The target is tetratricopeptide repeat protein 32.

Target sequence: MRKYLCRAASNRSEINPNSTRKARPPTAMEGQQGQENLATLALAQAHFQKGEYAEAEALYSAYVRQYACVASEGEAPGSKCSPEDLATAYNNRGQIKCFRVDFYEAMDGYTSAVEVQPSFEVPYYHRGLILYRLGYFDDALEDFKKVLDLNPGFQDAILSLKQTVLDKKEKQRRNY

Starting binder: EFTRREEYRLLMDFRNEKREILAELIAKGSSPKKIENAREIVDNARRRLKELRKEMTEEEFKDL

All structures and outcomes here are computed predictions rather than measurements, and real binding may differ.

Would the binder be predicted to bind better or worse after K18V? Its Lys18, in the first helix, hydrogen bonds to the backbone of target Cys6. Much worse, apparently. The design has no reliable placement on the target. A plausible reason is that valine is too short and nonpolar to stand in for lysine, and also suits a helix less well.

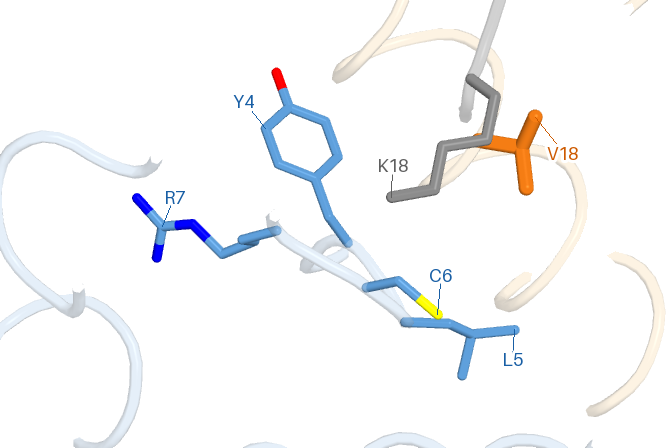
K18V overlaid on the earlier pose near target Tyr4, Leu5, Cys6 and Arg7, with the old side chain gray, the new one orange and target residues blue. In every panel, a dashed line is a polar contact in that particular model; a bond that most other predictions lack is treated as absent in the text.

What would you predict for target engagement after F2E? Binder Phe2 sits in a loop and rests against target Tyr104, Leu134 and Tyr136. Weaker engagement is predicted, so the starting design remains the running best. The new contacts are uncertain, but a charged carboxylate is probably a poor match for this hydrophobic patch.

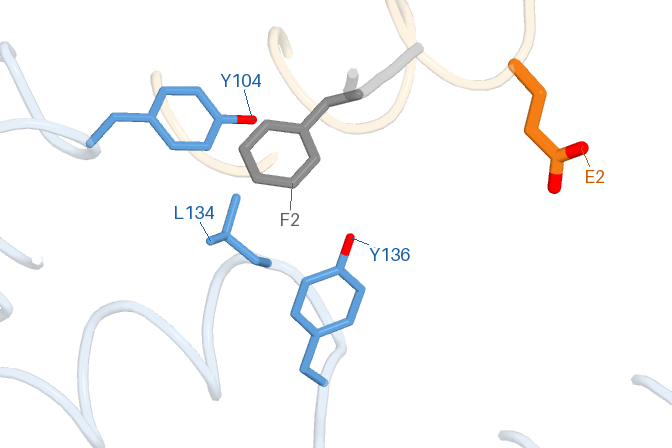
F2E overlaid on the earlier pose, beside target Tyr104, Leu134 and Tyr136.

Say we put E17V into the first helix, where Glu17 touches target Lys3 and Tyr4 and forms a salt bridge with Arg133. Gain, loss, or no real change in predicted binding? A large gain, and this design becomes the running best. Val17 only grazes Arg133, but the binder shifts. Its Leu10 now reaches target Ile130, while its Phe14 and Lys18 let go of target Cys6. The benefit may come from this new seating more than from valine's own contacts, and it suggests that neither the salt bridge nor the Cys6 hydrogen bond is essential.

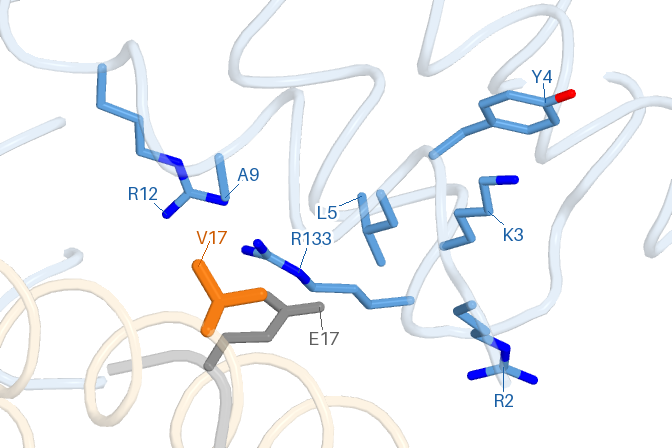
E17V with target residues including Lys3, Tyr4 and Arg133.

With E17V carried forward, what's the likely effect of F2V? Binder Phe2 now lies against target Tyr104 and Leu134, and its backbone hydrogen bonds to Tyr104. Likely a large loss in modelled binding. Val2 touches Leu134 and Tyr136 but not Tyr104. The pose moves, separating binder Glu6 from target Tyr136 and binder Leu10 from target Phe103. Being hydrophobic seems insufficient here without the reach of a ring.

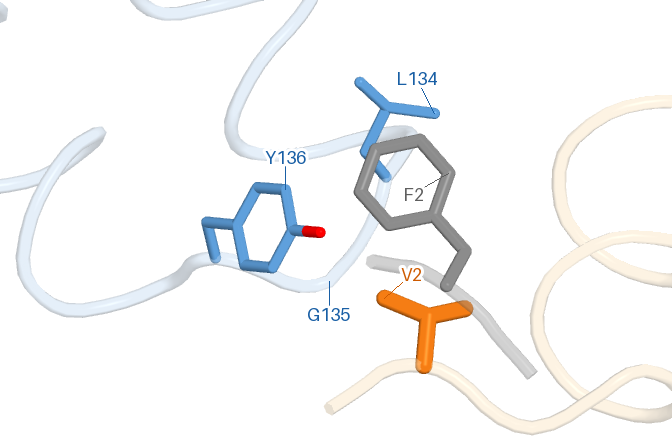
F2V, with the old binder overlaid on the new pose, near target Leu134, Gly135 and Tyr136.

Does L10R reduce the binder's predicted affinity? Leu10, in the first helix, nestles among target Phe103, Ile130, Arg133 and Leu134. Yes, the prediction drops sharply, and no dependable complex emerges. Arginine would bring a positive charge into a largely nonpolar site beside another arginine, which is probably costly.

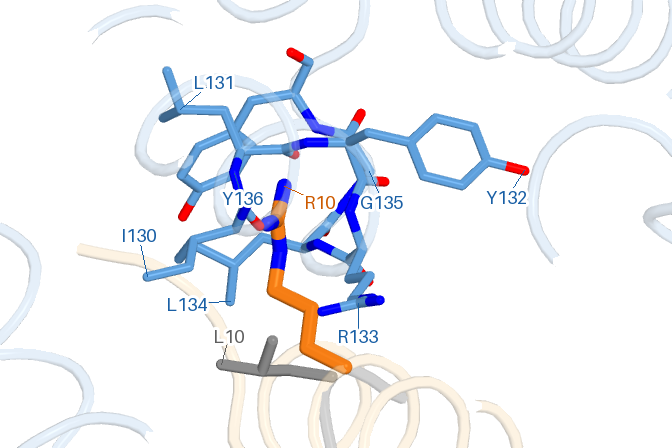
L10R overlaid on the earlier pose, along target residues Ile130 to Tyr136.

Is N44Y expected to be deleterious to binding? Asn44, in the binder's second helix, hydrogen bonds to the backbone of target Phe99 and touches Val101. Yes, it is predicted to be highly deleterious. The binder cannot be placed with confidence, perhaps because a bulky ring cannot reproduce a small amide's close approach to the backbone.

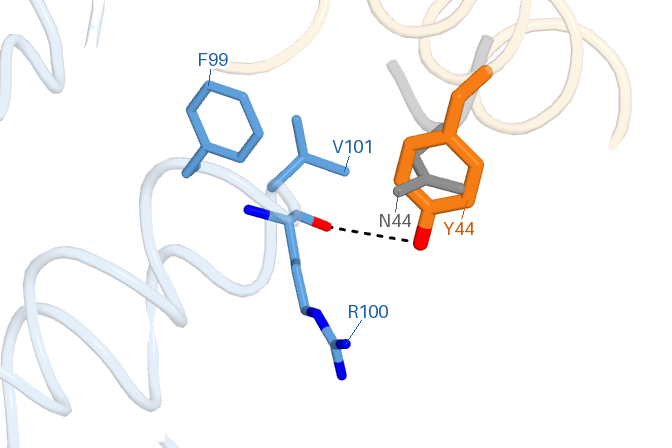
N44Y beside target Phe99, Arg100 and Val101.

Would modelled binding be better or worse after D13Q? Asp13, in the first helix, forms a salt bridge with target Arg2 and leans on Arg133. Far worse, it appears. Gln13 keeps the Arg133 contact but loses the salt bridge, suggesting that a negative charge is useful between these two arginines.

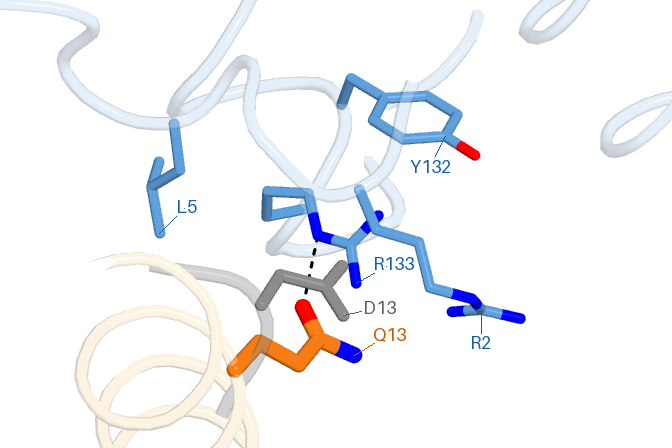
D13Q with target Arg2, Leu5, Tyr132 and Arg133.

Can you predict the consequence of E6K for target engagement? Glu6, in the first helix, lies against target Tyr136 and hydrogen bonds to it. Much weaker engagement is expected. Lys6 touches target Leu134 instead, binder Phe2 loses its packing against Tyr104 and Leu134, and binder Leu10 parts from Ile130. Glutamate can accept a hydrogen bond where lysine's charged tip cannot, and that bond may steady the neighboring contacts.

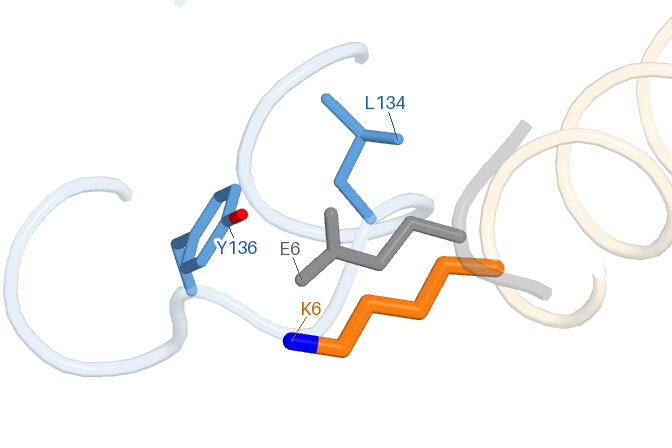
E6K beside target Leu134 and Tyr136.

Suppose we introduce E24S into the first helix, where Glu24 has no consistent contact with the target. Gain, loss, or no real change in computed binding? A large loss, with no trustworthy pose. The contacts do not explain this, though serine's lower preference for helices could play a part.

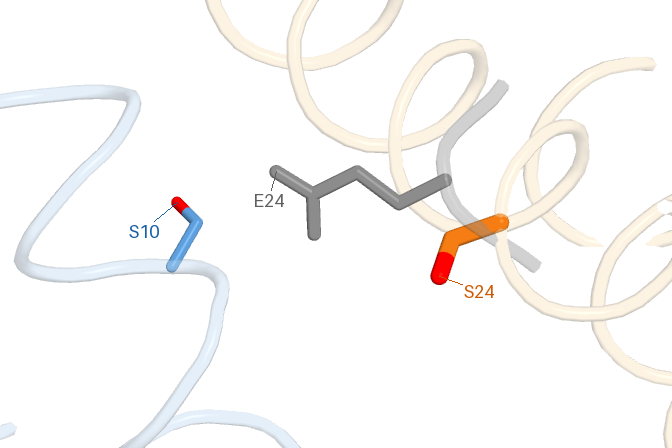
E24S with target Ser10.

What effect is likely from D13Y, which replaces the aspartate that pairs with target Arg2 and touches Arg133? Likely a large loss in predicted binding. Tyr13 hydrogen bonds to the backbone of target Met1 and Arg2 and contacts Arg2, Leu5 and Arg133. The binder shifts, bringing its Phe14 to target Leu5 and Cys6 and its Val17 to Lys3. However, the salt bridge goes, binder Leu10 leaves Ile130, and binder Asn44 leaves Val101. Extra contacts with the target's N-terminus apparently do not repay those losses.

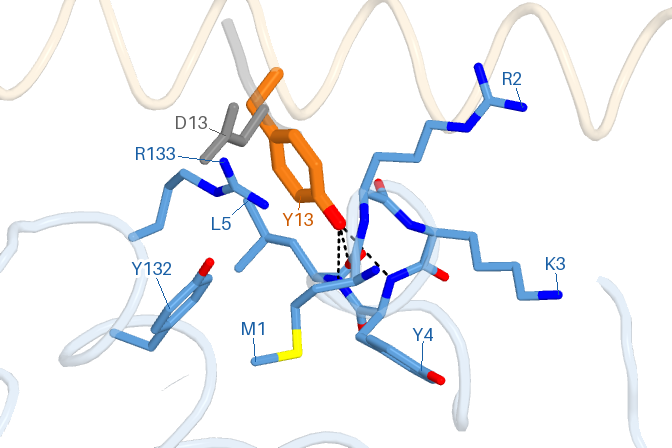
D13Y with target Met1 to Leu5, Tyr132 and Arg133.

Does N44Q lower the expected affinity? Binder Asn44 holds the backbone of target Phe99 by a hydrogen bond and sits against Val101. Yes, expected affinity falls steeply, and the binder's position becomes uncertain. Glutamine keeps the amide but adds a carbon, so, taken with the tyrosine design, this points to a strict limit on length.

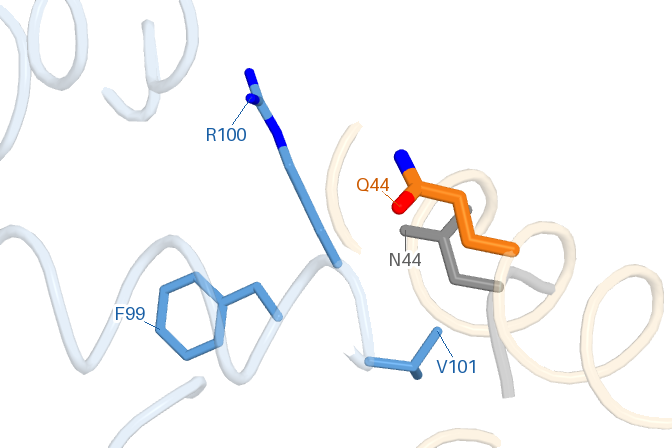
N44Q beside target Phe99, Arg100 and Val101.

Is F2W predicted to harm binding? In the running best, Phe2 contacts target Tyr104 and Leu134, with a backbone hydrogen bond to Tyr104. No; the mutation is predicted to be advantageous, and it joins E17V in the new running best. Trp2 keeps those interactions and adds target Phe103, Met107 and Tyr136, while binder Val17 gains a contact with target Asn11. The larger ring system probably covers a hydrophobic patch that glutamate and valine serve poorly.

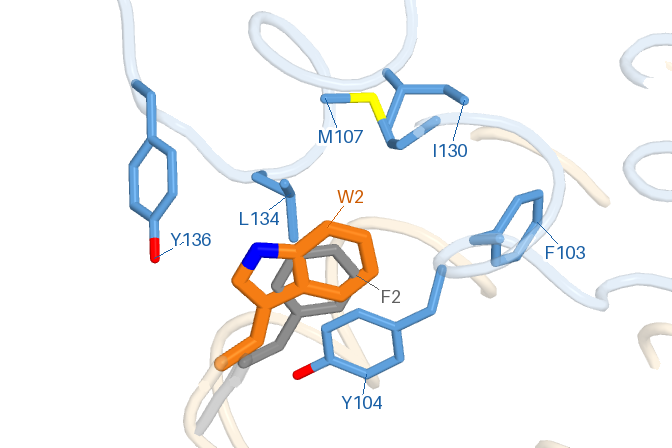
F2W among target Phe103, Tyr104, Met107, Ile130, Leu134 and Tyr136.

Would this running best be expected to bind better or worse after E1S? Glu1, in the binder's opening loop, only brushes target Tyr104. Much worse, by the prediction. Ser1 brushes Tyr104 too. Elsewhere, binder Arg48 gains a salt bridge with target Asp102, but binder Arg9 loses its hydrogen bond to the Arg133 backbone, and binder Val17 and Asn37 lose target Asn11 and Tyr53, respectively. The local contacts offer no clear cause for these distant changes.

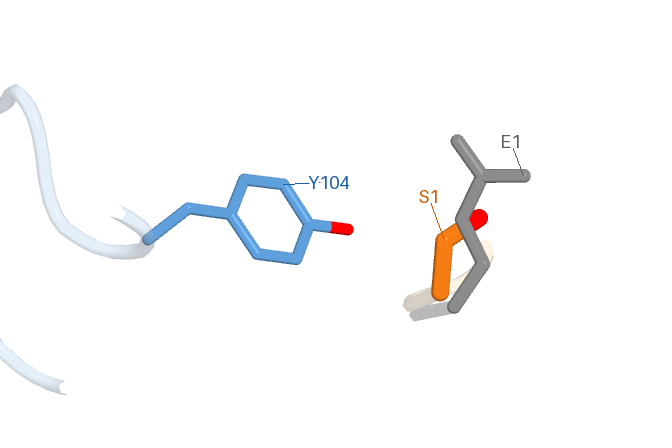
E1S beside target Tyr104.

What consequence for target engagement would you predict from E6H? Binder Glu6 still touches target Tyr136 and hydrogen bonds to it. Probably much weaker engagement, as modelled. Like lysine, His6 contacts Leu134 instead of Tyr136, and added packing between binder Asn37 and target Gly51 does not compensate. Both mutations suggest that the link to Tyr136 matters.

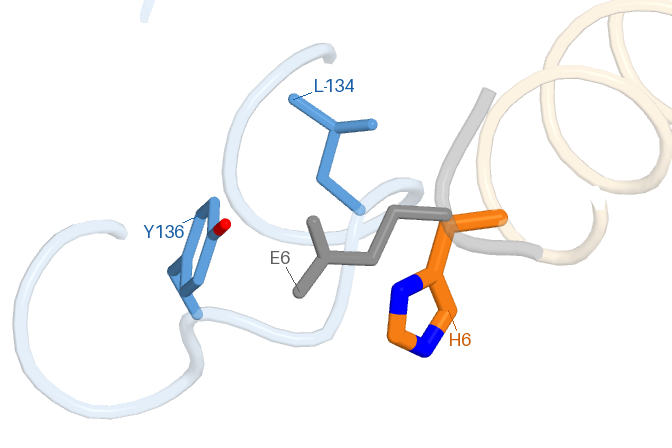
E6H beside target Leu134 and Tyr136.

Say we make L10I, changing the leucine that sits among target Phe103, Ile130, Arg133 and Leu134. Gain, loss, or no real change in predicted binding? A large loss, and no convincing arrangement of the two proteins. Isoleucine is just as large and similarly nonpolar but branches nearer the backbone, so this site seems to select for shape as well as chemistry.

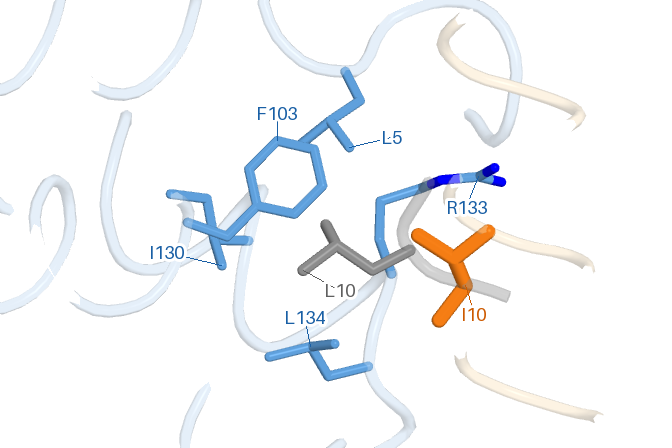
L10I among target Leu5, Phe103, Ile130, Arg133 and Leu134.

What's the likely effect of D13W? In the running best, Asp13 rests on target Arg133, although it no longer shows the Arg2 salt bridge. Likely a loss in computed binding. Trp13 also rests on Arg133, but binder Arg9 loses its hydrogen bond to that residue's backbone, and binder Val17 and Asn44 lose target Asn11 and Val101, respectively. All three replacements here are larger and uncharged, so aspartate's size, its charge or both may count.

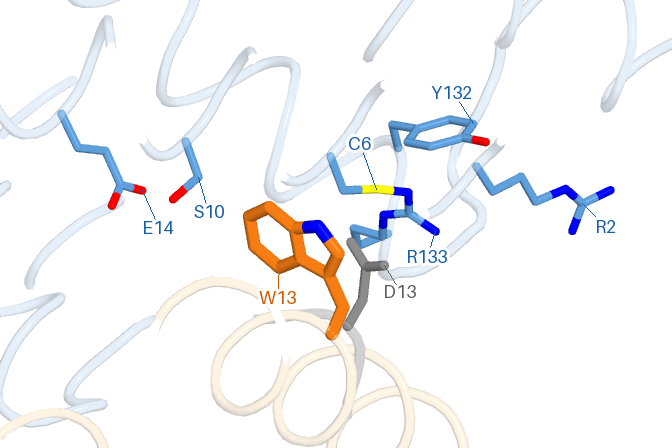
D13W with target residues including Arg2, Glu14, Tyr132 and Arg133.

Does R9P reduce the modelled affinity? Arg9, in the binder's first helix, hydrogen bonds to the backbone of target Arg133. Yes, modelled affinity falls greatly, and the pose is left unresolved. Proline cannot donate that bond and probably distorts the helix right beside binder Leu10.

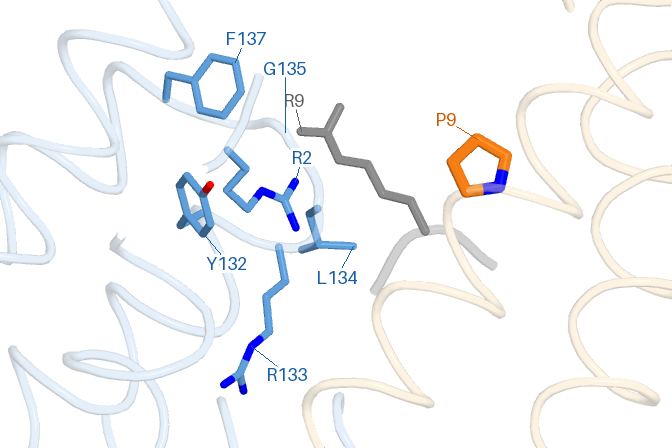
R9P overlaid on the earlier pose, near target residues including Tyr132, Arg133 and Leu134.

The best design overall carries F2W/E17V. It has a confidently modelled interface and is predicted to bind far better than the starting binder.

Final binder: EWTRREEYRLLMDFRNVKREILAELIAKGSSPKKIENAREIVDNARRRLKELRKEMTEEEFKDL

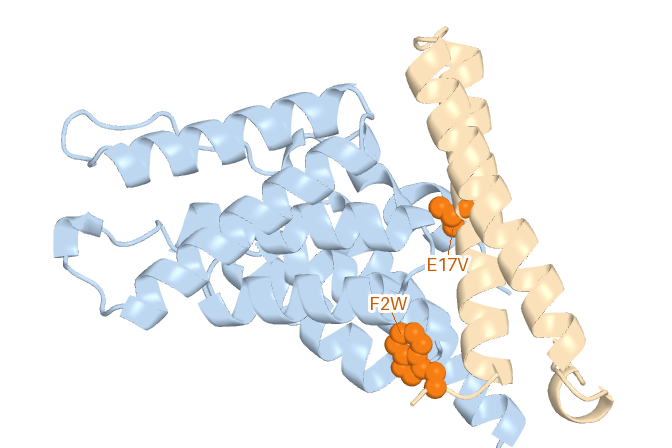
The whole final complex, with the target pale blue, the binder pale orange and the F2W/E17V side chains as orange spheres.

Against this target, the predictions favor a large aromatic at binder position 2, with tryptophan the best tried, and leucine at position 10. Together they cover the surface around target Phe103, Tyr104, Met107, Ile130 and Leu134. Binder Leu11, Phe14 and Ile41 extend the hydrophobic contact across target Cys98, Phe99, Val101 and Phe103, though these positions were not varied.

Around that core, the predictions favor closely fitted polar residues on the binder: Glu6 for target Tyr136, Arg9 for the Arg133 backbone, Asp13 beside Arg133, and Asn44 for the Phe99 backbone. They prefer valine to glutamate at position 17, and lysine to valine at position 18, where it ends up in a salt bridge with target Glu14. They also favor keeping binder Glu1 and Glu24, for reasons the contacts leave unclear. They disfavor charge at the hydrophobic anchors, a small side chain at position 2, altered branching at position 10, larger residues at positions 13 and 44, and proline within the first helix.